# Substitutions in a nanobody against 5-carboxymethyl-2-hydroxymuconate isomerase

The target is 5-carboxymethyl-2-hydroxymuconate isomerase from Paracoccaceae bacterium.

Target sequence: MAHLSIEYSENLGRQVDMAAFCEVARQAMAGSGTFPLAGIRVRAYCADHVAIGDGGDDLAFADLILRMGKGRDEATRLQVVEAVYAALENWVRPQITMPFALSLELVEINYPFAEKRLNTIRPALLARGAENV

Starting nanobody (VHH), numbered sequentially along the chain: QVQLQESGGGLVQAGGSLRVSCAASGRRANRYTLAWFRQAPGKEREFLAAMNIAGFPKYGDSVRGRFTISRDYAKNSVDLQLDGLRPEDTAVYYCAAGSMFATRFGAEDFEYWGQGTQVTVSS

In silico complex, binder last:
């Protein structure tokens, strides 16, 4: 499984289409070649209340946590971070007119303390003829 | 609502190179998959290449290795570098825009089209 959680300041959402931001991330994760499609899940949460830097209201952020399964080596994990970060940075940078911080951290899921037996997404994608499921 | 404007077509000798460009403008123009097609007289439009919103390209089989697509997010444009041109590459080259969710690259999968730019390759 590959989960990307996005927390962002509300003022970012006024300049940037966050649904499109999520789709850029999904396509970058899919295009990296590391993740089966059925495992990719991206979501964004608007922070209702923020306090940033010096307390100015013109500061913005998007904070990303990618949770992935264990078993990829360090080079693969670094490549995934770069692929996702670069795609988002390239897409978002021309749209931003305020001081902005984009951050991404990769965390490995703490097996065996995780469970995922119920998954009907994978068979549904296979039935559609999707590859790399 | 995206408007597409192609440029860079012209006459070129066989074996030569040419770069065609497509500027996408309008509301939310950065939310589209952008693609290049071509149409020779009497033939159907042929898919050449696409670039998704995350910057990953896809190529048609007939042009893989000869043509290179690139995207400039600041200008919201997509370019197609045409190398090793032959007379059979003579066609009108069209820019197209479709859903950011697009997984198929037939002409019917693209909603917005430019006017086209003529590329003519002389022998």
């Amino acid at each position: 499984m590959a989960h990307l959680s996005i927390e962002y300041s509300e003022n970012l959402g006024r300049q940037v289409d966050m649904a499109a931001f999520c789709e850029v991330a999904r396509q970058a994760m899919a295009g990296s070649g590391t993740f089966p499609l059925a495992g990719i899940r991206v979501r964004a949460y608007c922070a209702d209340h923020v306090a940033i830097g010096d307390g100015g209201d013109d500061l913005a952020f998007a904070d990303l946590i990618l949770r992935m399964g264990k078993g990829r080596d360090e080079a693969t994990r670094l490549q995934v971070v770069e692929a996702v970060y670069a795609a988002l940075e390239n897409w978002v940078r021309p749209q931003i007119t305020m001081p902005f911080a984009l951050s991404l951290e990769l965390v490995e899921i703490n097996y065996p303390f995780a469970e995922k037996r119920l998954n009907t997404i994978r068979p549904a994608l296979l039935a559609r003829g999707a590859e790399n499921v | 609502q995206v408007q597409l404007q192609e440029s860079g077509g012209g006459l070129v000798q066989a074996g030569g190179s040419l770069r065609v460009s497509c500027a996408a403008s309008g509301r939310r123009a950065n939310r589209y998959t952008l693609a290049w097609f071509r149409q020779a007289p009497g033939k159907e439009r042929e898919f050449l290449a696409a670039m998704n919103i995350a910057g990953f390209p896809k190529y048609g089989d007939s042009v893989r290795g000869r043509f290179t697509i690139s995207r400039d997010y600041a200008k919201n444009s997509v370019d197609l570098q045409l190398d090793g041109l032959r007379p059979e590459d003579t066609a009108v080259y069209y820019c197209a825009a479709g859903s950011m969710f697009a997984t198929r690259f037939g002409a019917e999968d693209f909603e917005y089209w430019g006017q086209g730019t003529q590329v003519t390759v002389s022998s």

Every structure and binding effect described here is a computational prediction, not a measurement.

## 1. I53Y

Versus the starting nanobody, which serves as the template, I53Y is predicted to bind far worse. In the binder's CDR2, I53 rests against target E23 and V24 and hydrogen-bonds to Q27 through its backbone. The tyrosine variant has no reliable bound model, possibly because the ring is too large for this spot. I53 stays.

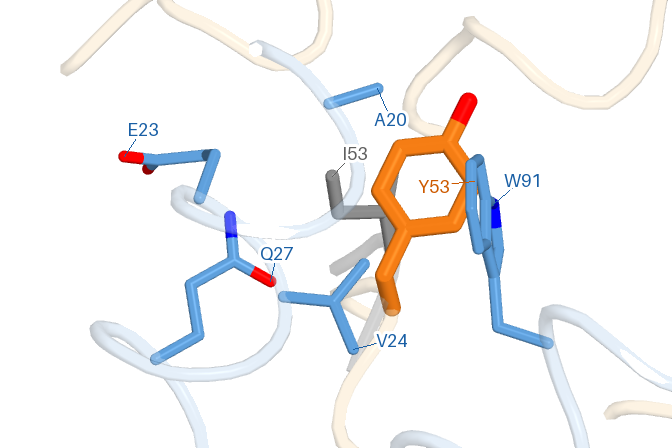
I53Y, with the old side chain in gray, the new one in orange and target residues, including E23, V24 and Q27, in blue. The close-ups each come from a single predicted structure, whose polar contacts are dashed; only those that persist from model to model count as bonds in the text.

## 2. N52R

As a result of N52R, predicted affinity decreases. N52 in CDR2 lies against target Q27 and hydrogen-bonds to it. With arginine, the binder's position becomes uncertain. A long, charged side chain may be a poor replacement for a short amide at such close range. The template is unchanged.

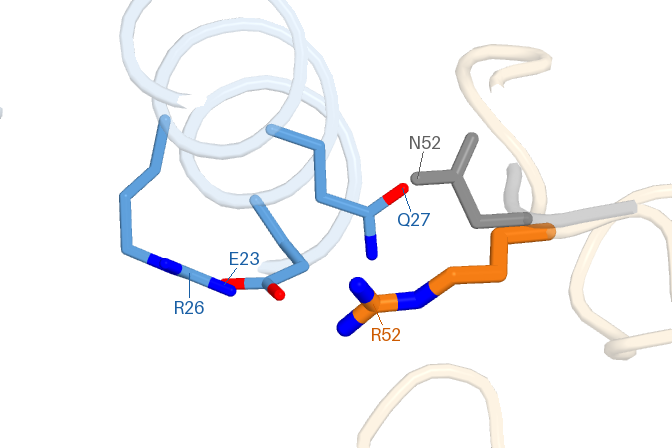
N52R beside target E23, R26 and Q27.

## 3. F56G

If F56G is made, binding is expected to be much poorer. The F56 ring in CDR2 covers target A28 and G31, small residues that leave the helix surface accessible. Glycine gives no dependable pose, plausibly because it removes that cover and loosens the loop. F56 is kept.

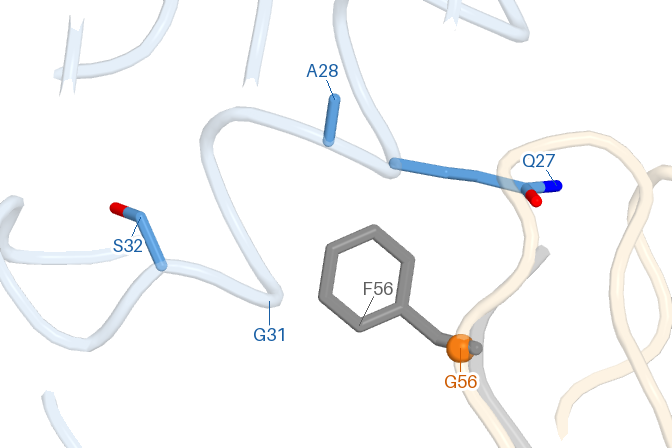
F56G with target Q27, A28, G31 and S32.

## 4. A54Q

For the A54Q variant, computed affinity declines sharply. A54 in CDR2 sits against target V24, Q27 and A28. The variant cannot be placed with confidence, and a likely reason is that glutamine overfills a space suited to a methyl group. The substitution is dropped.

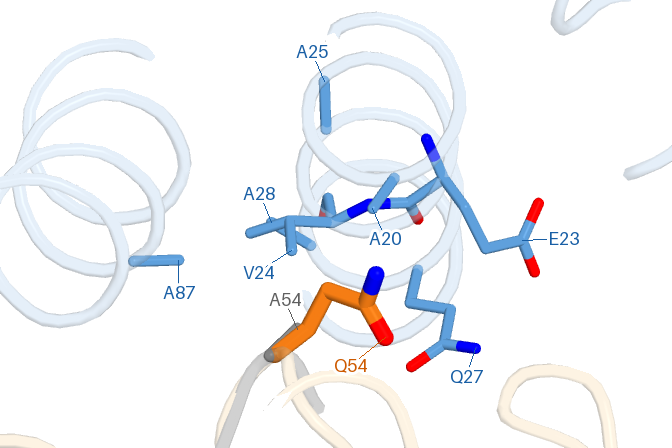
A54Q laid onto the template's pose, near target V24, Q27 and A28.

## 5. R28K

Versus the template, R28K is predicted to bind about equally well. R28 in CDR1 only grazes target D17, and lysine keeps the positive charge without forming a lasting contact. There seems to be little here to lose. The template retains R28.

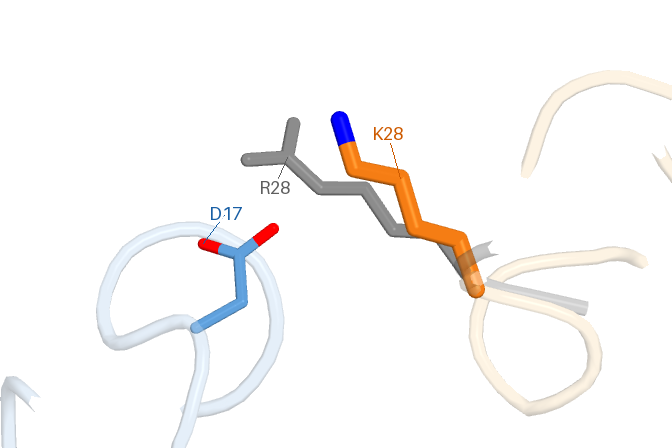
R28K and target D17.

## 6. M100A

As a result of M100A, modelled affinity decreases greatly. M100 in CDR3 lies across target A20 and E23, with a backbone hydrogen bond to Q27. The alanine design has no well-defined binding mode, probably because its side chain cannot reach the surface methionine covers. M100 stays.

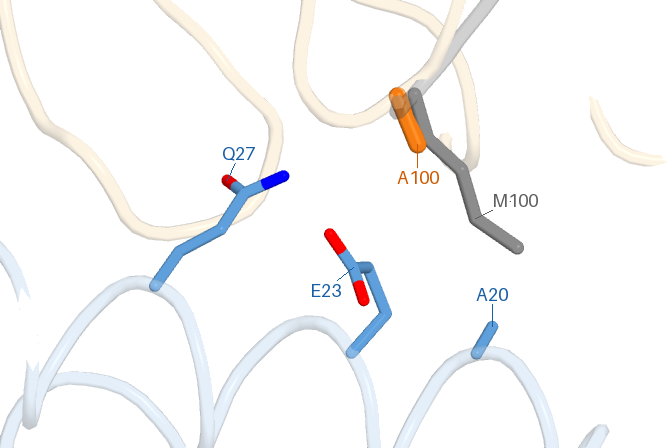
M100A laid onto the template's pose, with target A20, E23 and Q27.

## 7. F56V

With F56V, binding is expected to be poorer. Valine is hydrophobic, but it is shorter than the CDR2 phenylalanine that spans target A28 and G31, and the resulting pose is unreliable. Taken with the larger loss for glycine, this suggests that the patch rewards broad nonpolar coverage. The template keeps F56.

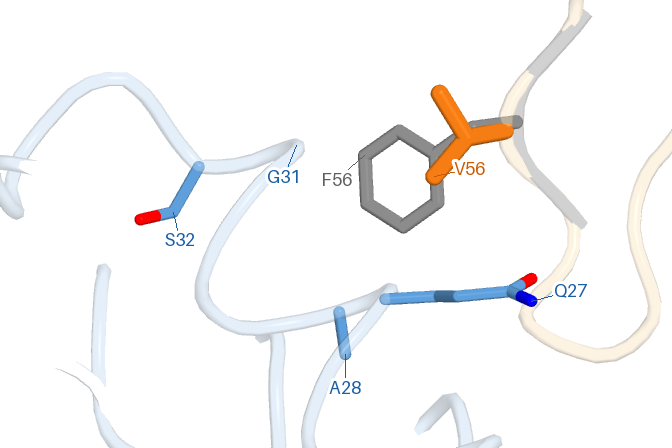
F56V near target Q27, A28, G31 and S32.

## 8. N30Y

For the N30Y variant, predicted affinity improves. N30 in CDR1 hydrogen-bonds to target Q95 and, through its backbone, to W91. Tyrosine keeps the backbone bond and trades the Q95 bond for packing against W91, P94 and Q95. Aromatic rings pair well with tryptophan and proline, which may explain the gain.

Elsewhere, binder A54 gains a backbone hydrogen bond to target Q27, and binder F56 now touches that glutamine too. Binder R31 loses its packing against target D17 but keeps the salt bridge. This design becomes the template.

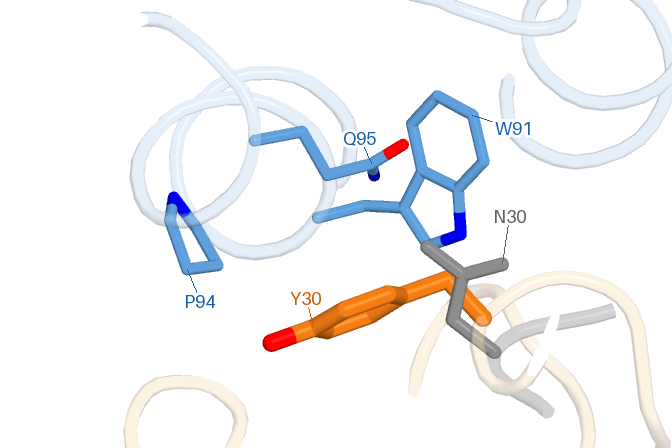
N30Y with target W91, P94 and Q95.

## 9. F101R

Versus the Y30 template, F101R is predicted to bind better. F101 in CDR3 leans on target E23. Arginine preserves that contact and adds a salt bridge to the carboxylate. The charge pairing probably accounts for the improvement, which comes despite the loss of the backbone bond from binder A54 to target Q27. The template now carries N30Y and F101R.

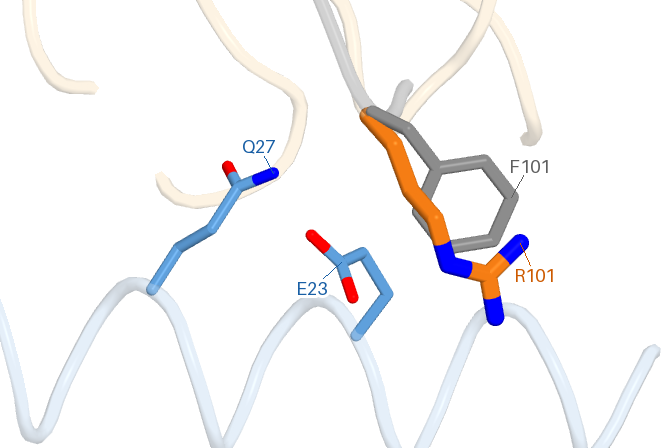
F101R beside target E23 and Q27.

## 10. Y30I

As a result of Y30I, computed affinity decreases. Isoleucine keeps the CDR1 backbone bond to target W91 and still touches W91 and Q95, but it misses P94. The shorter, branched side chain appears to cover less of this patch than the ring does. Y30 stays.

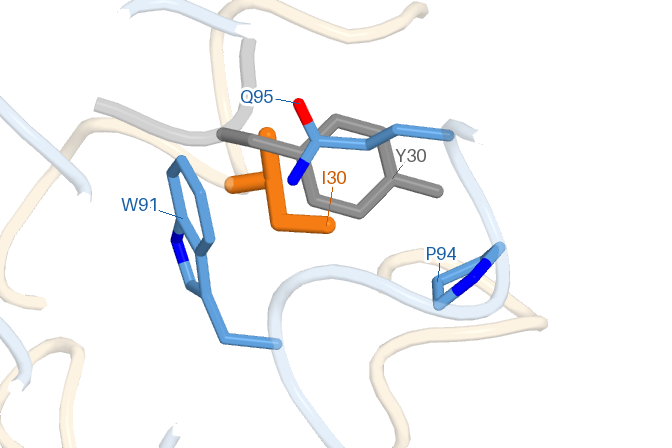
Y30I near target W91, P94 and Q95.

## 11. M100P

If M100P is made, binding is expected to be far poorer. Proline retains the CDR3 backbone hydrogen bond to target Q27 but gives up methionine's packing against A20 and E23. As with alanine, lost side-chain reach is a likely cause, and the backbone bond alone seems insufficient. The template keeps M100.

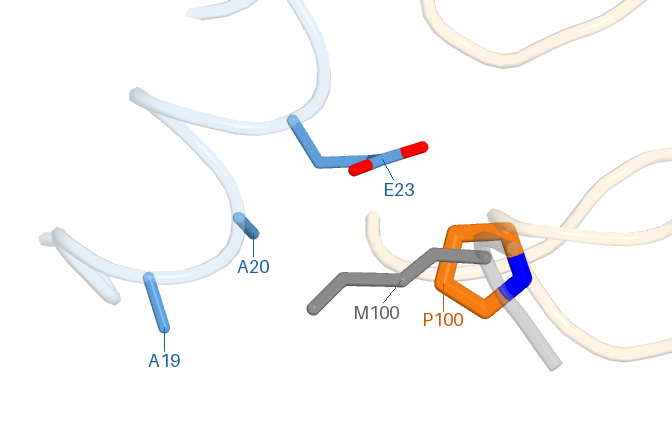
M100P with target A19, A20 and E23.

## 12. R28N

For the R28N variant, predicted affinity holds roughly steady. The glancing contact between binder R28 and target D17 gives way to an asparagine with no persistent partner. Since lysine and a neutral amide are both tolerated, charge at this CDR1 position appears to matter little. The template is unchanged.

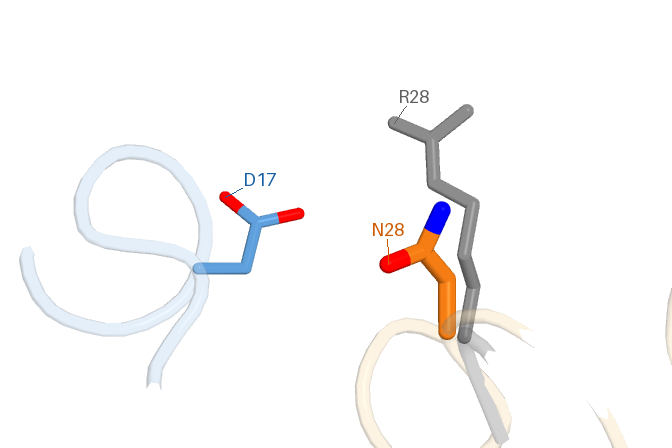
R28N and target D17.

## 13. A54K

Versus the template, A54K is predicted to bind much worse. Lysine replaces the CDR2 methyl group tucked against target V24, Q27 and A28, and no convincing complex emerges. Crowding is again plausible, perhaps compounded by the cost of burying a charge. A54 is retained.

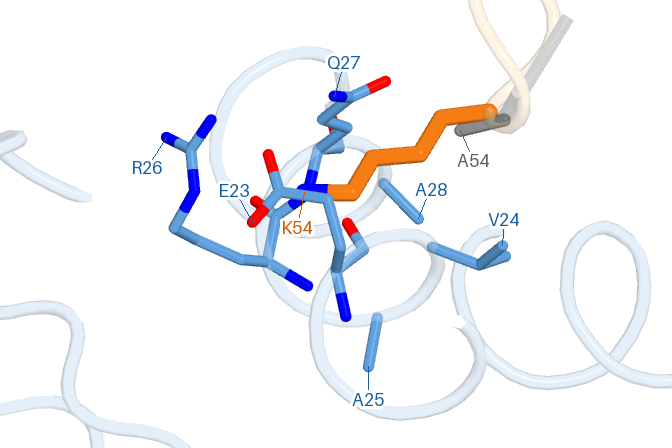
A54K laid onto the template's pose, beside target V24, Q27 and A28.

## 14. I53L

As a result of I53L, modelled affinity increases. In the template, I53 contacts target E23 and V24. Leucine keeps V24, exchanges E23 for W91 and makes a backbone hydrogen bond to Q27. Nearby in CDR2, A54 regains its backbone bond to target Q27, while N52 loses its hydrogen bond to that residue.

Leucine matches isoleucine in size but branches farther from the backbone, a shape that may better bridge the helical segments bearing V24 and W91. I53L joins N30Y and F101R in the template.

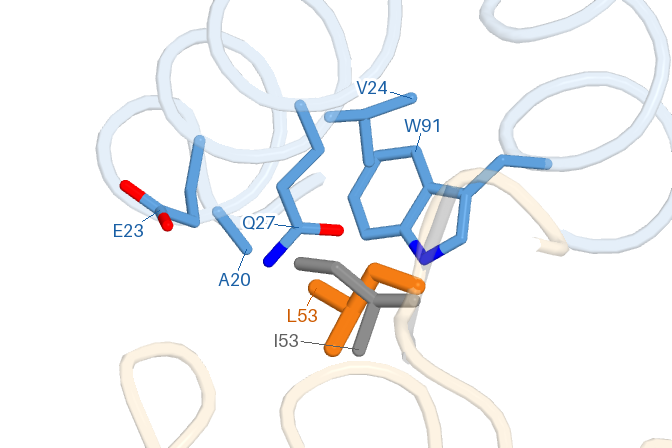
I53L among target E23, V24, Q27 and W91.

## 15. Y30L

With Y30L, binding is expected to be poorer. Leucine maintains the backbone bond to target W91 and the packing against W91 and Q95. Like isoleucine, it lacks tyrosine's contact with P94, suggesting that hydrophobicity alone does not replace the ring in CDR1. Y30 is kept.

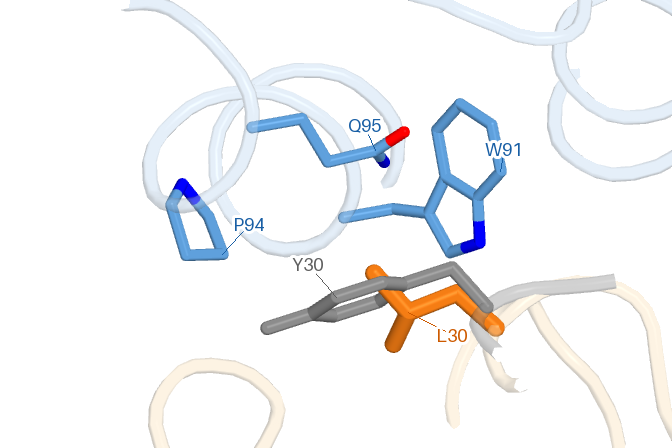
Y30L with target W91, P94 and Q95.

## 16. A54L

For the A54L variant, computed affinity declines steeply. Binder A54 fits against target V24, Q27 and A28, with its backbone bonded to Q27, whereas the leucine design has no trustworthy pose. Polar, charged and nonpolar replacements all fare badly, pointing to size as the shared problem. A54 stays.

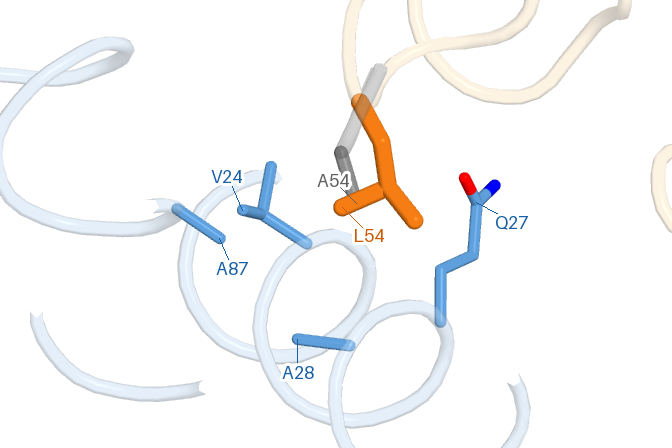
A54L near target V24, Q27, A28 and A87.

## 17. Y30E

Versus the template, Y30E is predicted to bind worse. Glutamate preserves the CDR1 backbone bond to target W91 and still meets W91 and Q95, but it loses P94 and gains no salt bridge. The missing proline contact, shared with isoleucine and leucine, is the simplest explanation. The template keeps Y30.

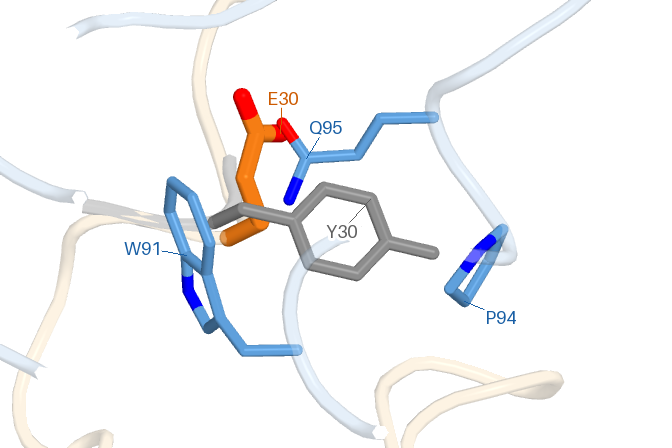
Y30E beside target W91, P94 and Q95.

## The final design and what the predictions favor

The best design carries N30Y, I53L and F101R. It is predicted to bind far better than the starting nanobody, and its interface is modelled with confidence.

Final sequence: QVQLQESGGGLVQAGGSLRVSCAASGRRAYRYTLAWFRQAPGKEREFLAAMNLAGFPKYGDSVRGRFTISRDYAKNSVDLQLDGLRPEDTAVYYCAAGSMRATRFGAEDFEYWGQGTQVTVSS

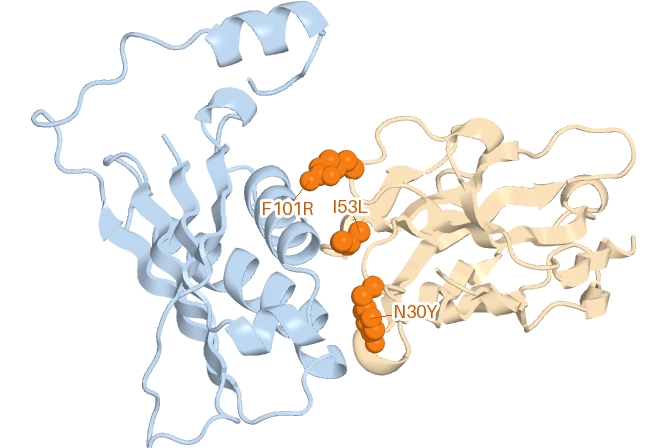
The final complex, with the target in pale blue, the binder in pale orange and the side chains changed by N30Y, I53L and F101R as orange spheres.

Along the target helix from A19 to G31, the predictions favor closely fitted nonpolar side chains. Binder M100 reaches across target A19, A20 and E23, the small A54 nestles against V24, Q27 and A28, and the F56 ring covers A28 and G31. Leucine is preferred at binder position 53, where it touches both V24 and W91. Target Q27 is the polar center, hydrogen-bonding to the backbones of binder L53, A54 and M100, with the compact N52 alongside.

On the target segment from N90 to Q95, the models favor tyrosine at binder position 30, the only residue tried there that reaches P94. Framework Y73 also contacts target N90 and W91, though its contribution is untested. Target E23 appears to reward a positive partner, supplied by binder R101. Binder R31 forms a similar, untested salt bridge with target D17, while binder position 28 tolerates lysine or asparagine.

The predictions argue against enlarging binder A54, shortening F56 or M100, placing tyrosine at 53 or arginine at 52, and exchanging the Y30 ring for an aliphatic or acidic side chain.